A binder for this site on a bacterial aldo/keto reductase family protein faced a mixed chemical problem. The surface presented a strand with backbone groups available for hydrogen bonding, nonpolar side chains to be shielded from water, and charged residues that are costly to bury without a partner. A 71-residue minibinder was varied against it, with a script choosing substitutions and applying them to the baseline, the best design so far. All structures and outcomes were computed predictions, untested by experiment.

Target sequence: MTTQTSKALAAASGTFTFGGDLTVNRLGFGAMRLTGEGVWGPPADREECVRVLRRAVELGVNFIDTADSYGPYVSEEIIREALHPYAGLVIATKAGLLRTGPGVWIPLGNPSYLRQECEMSLRRLGVDTIDLFQLHRIDRHVPWKSKSANCSR

Starting binder: MKEFKVIEDEDGDIIIIDDDGNEVKIKGDNLEDVLEKLIREIVKFIKKYPGKLFILDIDKDTISVKVSEYQ

Folding the sequences together gives this model.
Amino acid sequence: MTTQTSKALAAASGTFTFGGDLTVNRLGFGAMRLTGEGVWGPPADREECVRVLRRAVELGVNFIDTADSYGPYVSEEIIREALHPYAGLVIATKAGLLRTGPGVWIPLGNPSYLRQECEMSLRRLGVDTIDLFQLHRIDRHVPWKSKSANCSR
Amino acid sequence: MKEFKVIEDEDGDIIIIDDDGNEVKIKGDNLEDVLEKLIREIVKFIKKYPGKLFILDIDKDTISVKVSEYQ
């Protein structure tokens, strides 16, 4: 009862479809706060982060939004520990913000760099394909101009 | 575009504040224990805004729900 009812919970508000045919429950989970202060370094309680991710999925969340800059790398690594092999899940990640300390975000949109970071995210997440890969932007509404694309080997 | 603020008060109660200022308190010992109750409140709220993807971002001190930039 509770487990079955819980899985329906996040789906209760409907779905969202990216572009063509990638459909998720429209309440997703963001991984920015699975890190230390200033979105830098490890979280105070990594095991709690793992449990929260797994609980969200148990409750019907099937879209996880992360970025290589969260930590940096820390969020992607925790997501792998918690959720690999991601059965039934969509993991979206981003690149294009460099980090040199807590609260420091430096844009770099060079295509060769972004391709390198896509390869590294594939490795950190333990996947052959990233379904959604975006240019990471600060303080900016960019409707569909974000570089959302598949990334695979 | 609507933002949805979720704040944890000093007693550990979670306060969900919509654009109209409505508040709901949620109690729990840690984030995963309260997550089901939190999601129940959030899904009620986001039903008012069809067609948008909402992202829940959560830690010990900060809870936010924002309309995503994905299209």
């Amino acid at each position: 009862m509770t487990t079955q009812t819980s899985k329906a919970l996040a789906a209760a508000s409907g779905t969202f479809t990216f572009g063509g045919d990638l459909t998720v429950n429209r309440l997703g989970f963001g991984a920015m706060r699975l890190t230390g202060e200033g979105v830098w370094g490890p979280p105070a309680d990594r095991e709690e982060c793992v449990r929260v991710l797994r609980r969200a999925v148990e409750l019907g969340v099937n879209f996880i939004d992360t970025a290589d800059s969260y930590g940096p790398y820390v969020s992607e690594e925790i997501i792998r520990e918690a959720l690999h092999p991601y059965a039934g899940l969509v993991i979206a990640t981003k690149a294009g913000l460099l980090r040199t300390g807590p609260g420091v975000w430096i844009p770099l949109g060079n295509p060769s760099y972004l391709r390198q970071e896509c390869e590294m995210s594939l490795r950190r997440l333990g996947v052959d394909t990233i379904d959604l890969f975006q240019l990471h932007r600060i303080d900016r509404h960019v409707p569909w101009k974000s570089k959302s694309a598949n990334c695979s080997r | 575009m609507k933002e949805f603020k979720v704040i944890e008060d000093e007693d550990g109660d979670i306060i969900i504040i919509d654009d109209d200022g409505n508040e709901v308190k949620i109690k729990g010992d840690n984030l995963e224990d309260v997550l089901e109750k939190l999601i129940r409140e959030i899904v009620k709220f986001i039903k008012k805004y069809p067609g948008k993807l909402f992202i829940l971002d959560i830690d010990k001190d900060t809870i936010s729900v924002k309309v995503s930039e994905y299209q």

In the starting model, the binder's first helix lay against target L9, A10, L27 and the helix running through R51 to L59. Its fourth strand paired with the target backbone at R26, G28 and G30, while its loop residues L53 and Y70 met target F18 and F63.

## Round 1: K52W+L56G+D59Q+T62Q

Carrying K52W+L56G+D59Q+T62Q, the binder was predicted to attach less firmly than the baseline. Loop residue W52 and strand residue G56 preserved the backbone hydrogen bonds of their predecessors. Binder Q59 added a bond to the backbone of target R33, which Q62 only grazed. Glycine may have loosened the pairing strand, although its effect was not isolated.

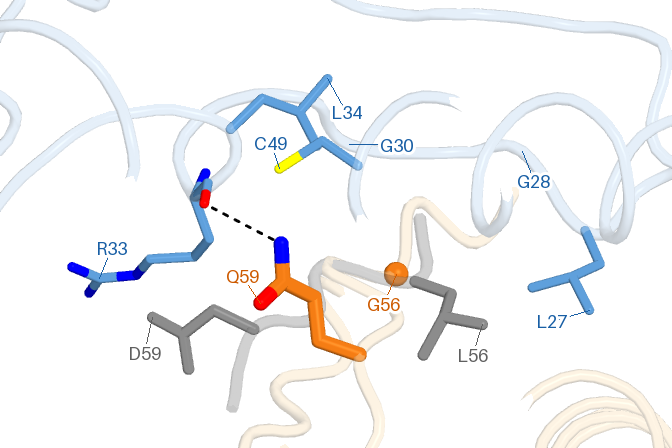
L56G and D59Q near target G28, G30 and R33, with old side chains gray, new ones orange and target residues blue. Here and below, any dashes link polar atoms that lie close in one sampled model; a bond that most other predictions lack is treated as absent in the text.

## Round 2: T62S

T62S left the design an equally good binder in the prediction. On the fifth strand, serine formed a hydrogen bond to target R33, where threonine had made no lasting contact. The new bond may only have repaid the cost of displacing water. As with every tie, the baseline was retained.

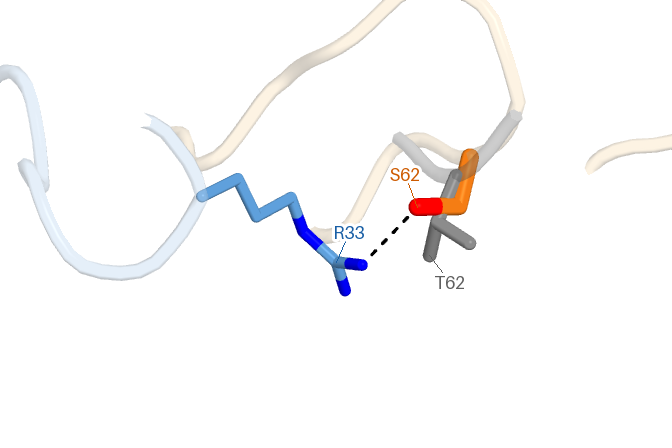
T62S beside target R33.

## Round 3: Y70F

Against the target, the Y70F form was computed to perform on a par with the baseline. Removing the hydroxyl from this loop residue eliminated hydrogen bonds to target D65 and Q134, while the ring stayed against target F18, F63, A92 and Q134 and reached L132. Those bonds apparently offered little net benefit.

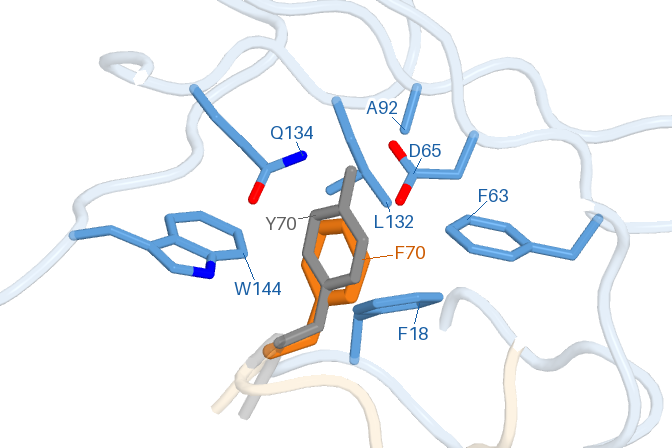
Y70F among target F18, F63, D65, L132 and Q134.

## Round 4: I58Y

Taken alone, I58Y gave a variant expected to bind about as tightly as the baseline. Tyrosine preserved this strand position's contact with target F29, reached target V52 and hydrogen bonded to target E48. There seemed to be room for a larger side chain, but no reward for it.

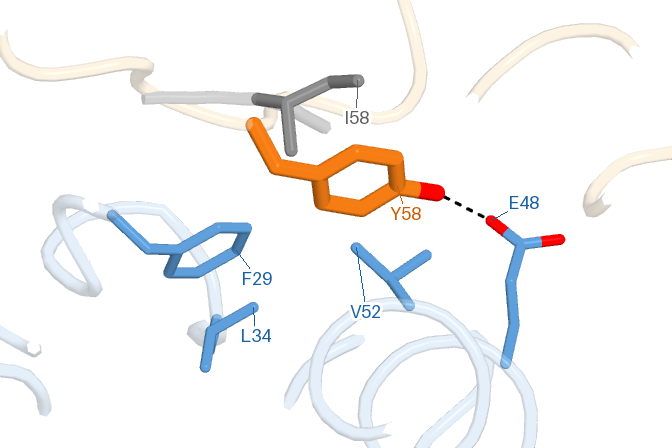
I58Y with target F29, E48 and V52.

## Round 5: I46M+F54H+I58A+D59E

With I46M+F54H+I58A+D59E, the binder was predicted to hold the target less firmly. Helix residue M46 added packing against target R26 and L27, while strand residues H54 and E59 maintained the earlier contacts. Binder A58, however, scarcely reached target F29. Losing that nonpolar contact was a plausible cause, though the other substitutions could have contributed.

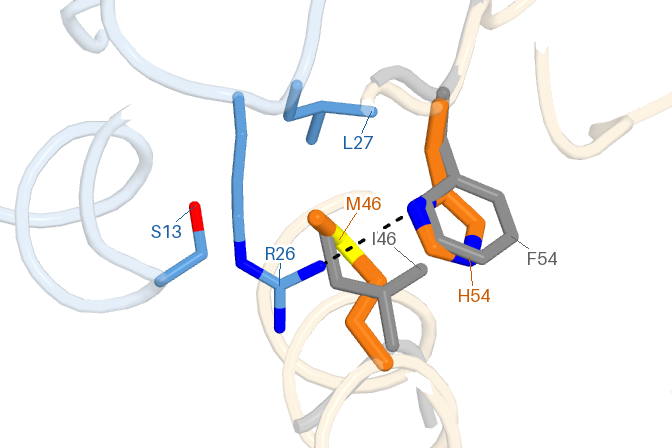
I46M and F54H near target S13, R26 and L27.

## Round 6: V43I+L53F+D59W+Y70V

V43I+L53F+D59W+Y70V made the design a weaker binder in the model. Helix residue I43 settled against target A10 and S13, which valine had only brushed, and F53 and W59 kept their predecessors' partners. Binder V70 gave up the tyrosine's contacts for target F16 and W144. That shift, or a poorer fit of the bulkier residues, may have been responsible.

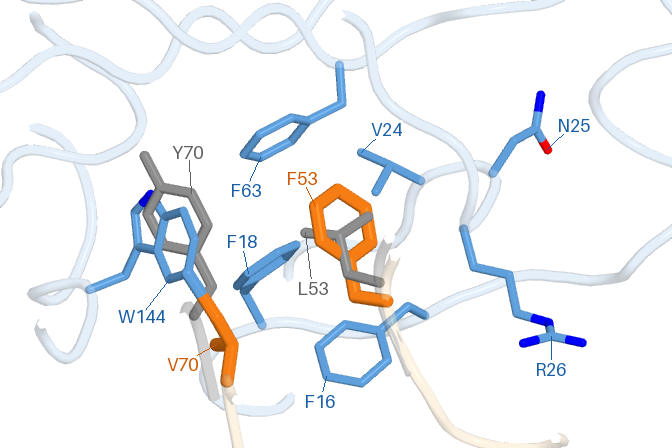
L53F and Y70V with target F16, F18, R26, F63 and W144.

## Round 7: E32L+L53P+E69I+Y70D

The E32L+L53P+E69I+Y70D form was predicted to perform worse than the baseline. Leucine at helix position 32 could not sustain the salt bridge to target R51, P53 lost contact with target F63, and neither I69 nor D70 engaged the target consistently. The lost charge pair and thinner cover of the aromatic patch were both plausible costs.

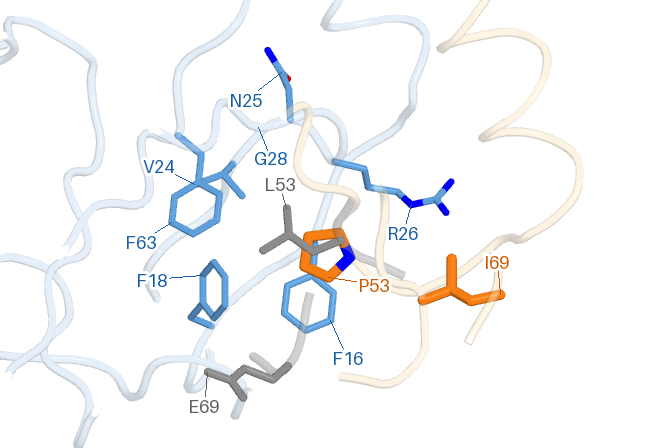
L53P and E69I, shown with target F16, F18, R26 and F63.

## Round 8: L31Y+L35V+V43D+L56S

The L31Y+L35V+V43D+L56S variant was expected to bind far less tightly than the baseline. In the helix, Y31 made fuller contact with target E48 and V52, but V35 exchanged target R55, A56 and L59 for V52 alone. Binder D43 placed a charge where valine had skirted target L9, A10 and L27. In the strand, S56 kept its pairing and added a bond to the backbone of target G28, while I58 lost target F29. The combined erosion of nonpolar packing probably outweighed the gains.

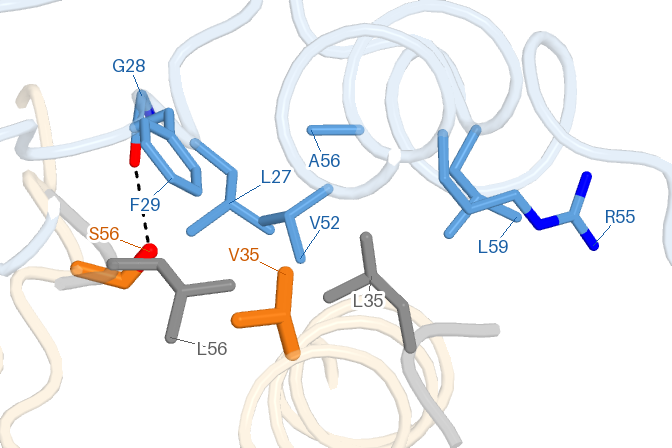
L56S and L35V with target G28, V52, R55, A56 and L59.

## Round 9: I39V

Carrying I39V, the binder was modelled as attaching with much the same firmness. The shorter helix side chain retained target L9 and L27 but no longer reached A10 or L59, suggesting that the remaining packing sufficed.

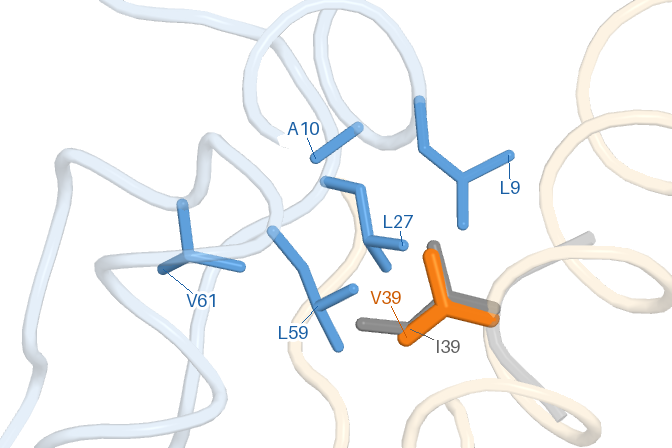
I39V among target L9, A10, L27 and L59.

## Round 10: K60A

K60A left predicted binding about as strong as before. The binder loop lost its salt bridge to target E48, while neighbouring D61 gained a hydrogen bond to the backbone of target A44. Either the two balanced or the salt bridge was worth little, as is common at protein surfaces.

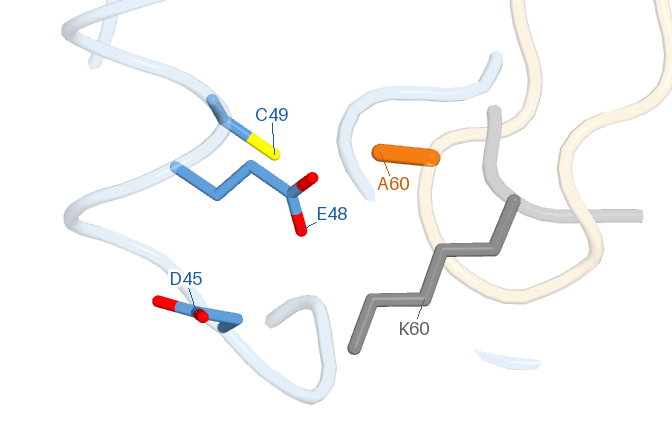
K60A near target D45, E48 and C49.

## Round 11: I39M+I46M+K52Y+Y70G

The I39M+I46M+K52Y+Y70G form was computed to match the baseline. Binder M39 and Y52 kept the existing partners, and M46 again spread onto target R26 and L27, whereas G70 retained none of the tyrosine's contacts. The ring at position 70 thus appeared dispensable, at least in this combination.

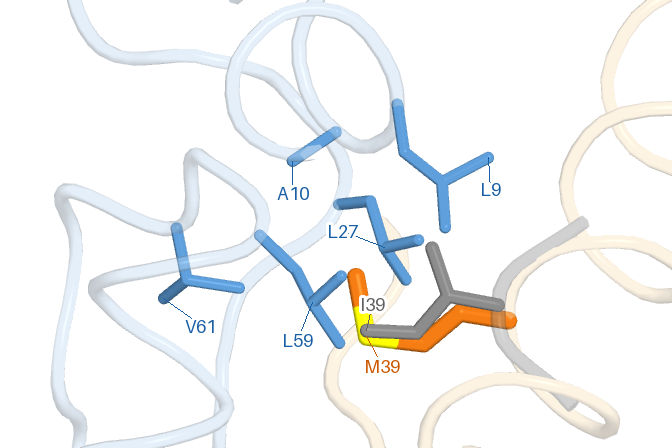
I39M with target L9, A10, L27, L59 and V61.

## Round 12: I46M+F54Y+D59N+Y70G

Taken together, I46M+F54Y+D59N+Y70G gave a variant expected to bind more tightly than the baseline. Binder M46 lay against target S13, R26 and L27, where isoleucine had covered only S13. In the strand, Y54 preserved the backbone pairing, and N59 added a hydrogen bond to the backbone of target R33. Binder G70 largely withdrew from the interface, and E32 no longer sat near the like charge of target E48.

Because I46M and Y70G had also appeared in the preceding tie, F54Y or D59N may have mattered, but so may the absence of I39M and K52Y. All four substitutions were carried forward as the new baseline.

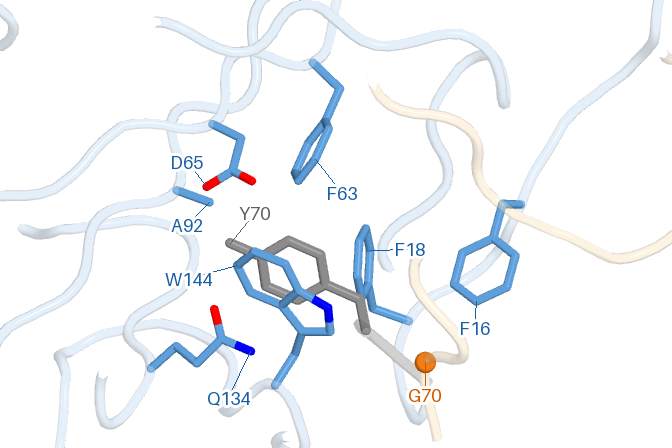
Y70G with target F16, F18, F63, D65, Q134 and W144.

## Round 13: I63V

Carrying I63V, the binder was predicted to attach more firmly than the new baseline. Neither side chain at this fifth-strand position made persistent contact with the target, so the contacts did not explain the gain. An effect on the binder's own fold was possible. V63 was carried forward.

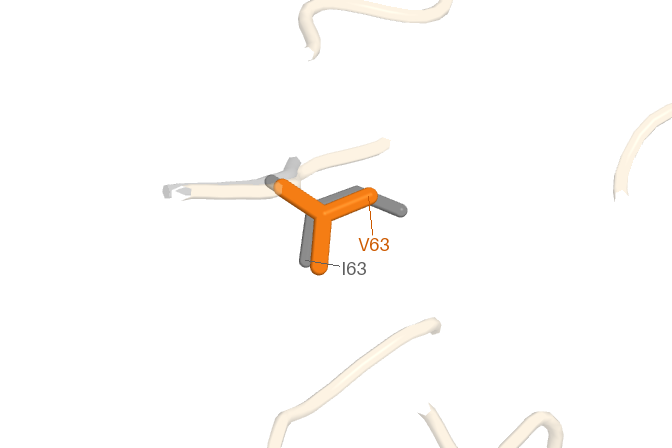
I63V, with no target residue near enough to be drawn.

## Round 14: P50G+I55M+S68A+E69F

P50G+I55M+S68A+E69F yielded a weaker predicted binder. Strand residue M55 traded target D65 for F29, A68 moved against target W144, and F69 met target F16 and W144. Binder G50, like the proline before it, only grazed target R26, and V43 lost a backbone hydrogen bond to target S13. A more flexible loop or poorer strand fit may have outweighed the added packing.

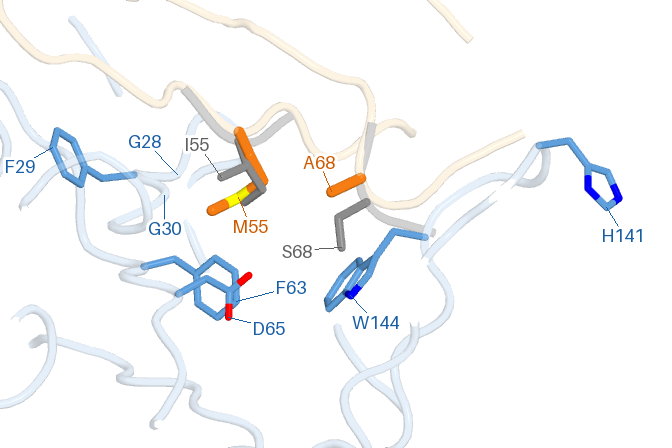
I55M and S68A with target G28, F29, F63, D65 and W144.

## Round 15: K52L

Against the target, the K52L form was computed to fare worse than the baseline. This loop position kept its backbone hydrogen bond to target R26, and no contact changed to account for the result. Leucine may simply have suited the loop less well than lysine.

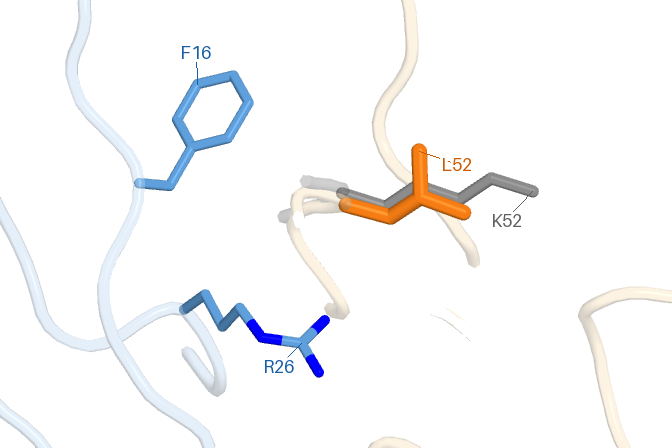
K52L beside target F16 and R26.

## Round 16: M1L+K52L+D57S+K60R

The M1L+K52L+D57S+K60R variant was expected to bind less tightly than the baseline. Strand residue D57 had hydrogen bonded to the backbone of target M32 and R33, whereas serine bonded to that of target G30. Binder L1 stayed off the interface and L35 lost target L59, while R60 and E3 formed salt bridges to target E48 and R33, respectively. Since K52L was unfavourable alone, the decline could not be assigned to D57S.

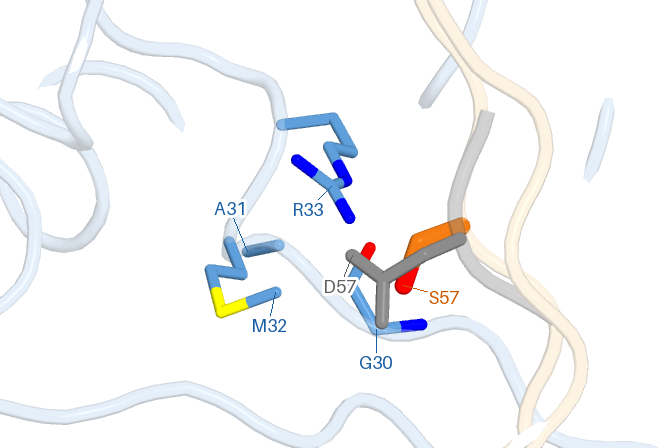
D57S with target G30, A31, M32 and R33.

## Round 17: I39M

With I39M alone, the binder was predicted to attach less firmly. Methionine kept target L9, A10, L27 and L59 and added V61, and binder K66 gained a salt bridge to target D65. However, binder V43 lost target A10, and binder I55 lost target D65. The longer side chain may have disturbed the seating of the helix, a cost that the different sequence context of round 11 could have masked.

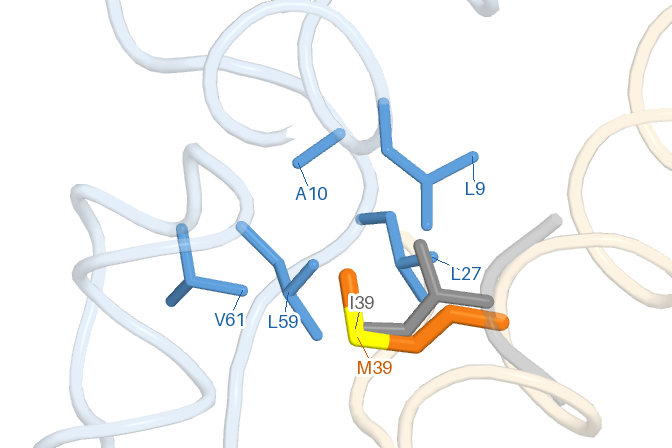
I39M among target L9, A10, L27, L59 and V61.

## The resulting design

The best design was that of round 13, carrying I46M+F54Y+D59N+I63V+Y70G. It was predicted to bind far better than the starting design, and its interface was modelled with confidence.

Final binder: MKEFKVIEDEDGDIIIIDDDGNEVKIKGDNLEDVLEKLIREIVKFMKKYPGKLYILDINKDTVSVKVSEGQ

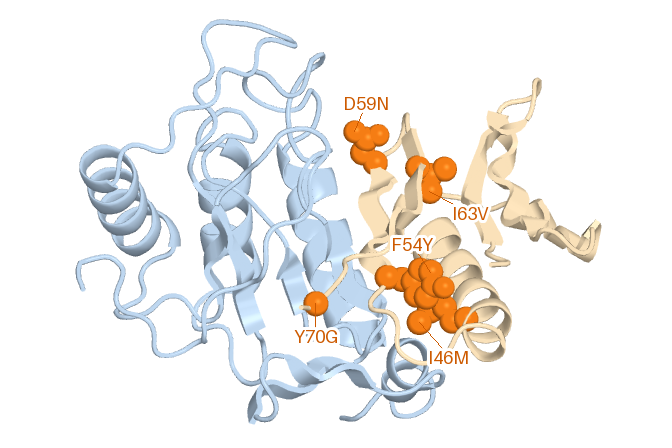
The final complex, with the target pale blue, the binder pale orange and side chains that differ from the start as orange spheres.

The predictions favoured a binder helix with an aliphatic face, built from L31, L35, I39, I42 and V43, over target L9, A10, L27, V52 and L59. Position 39 accepted isoleucine or valine, whereas methionine alone was unfavourable. Binder E32 and E36 paired with target R51 and R55, and M46 extended the packing to target R26 and L27, although its benefit was never isolated.

The favoured design also paired binder Y54 and L56 with the target backbone from R26 to G30. Nonpolar L53, I55 and I58 covered the target's phenylalanines, and short polar D57 and N59 bonded to the target backbone around R33. Lysine was preferred to leucine at binder position 52, and valine to isoleucine at 63, while position 70 needed no ring.

The predictions disfavoured combinations that shrank binder L35, L56 or I58, replaced L53, or put a charge at position 43, though none of these changes was tested alone. Extra hydrogen bonds or salt bridges did not reliably improve predicted binding, so preserving the nonpolar packing and the paired strand appeared the better priority.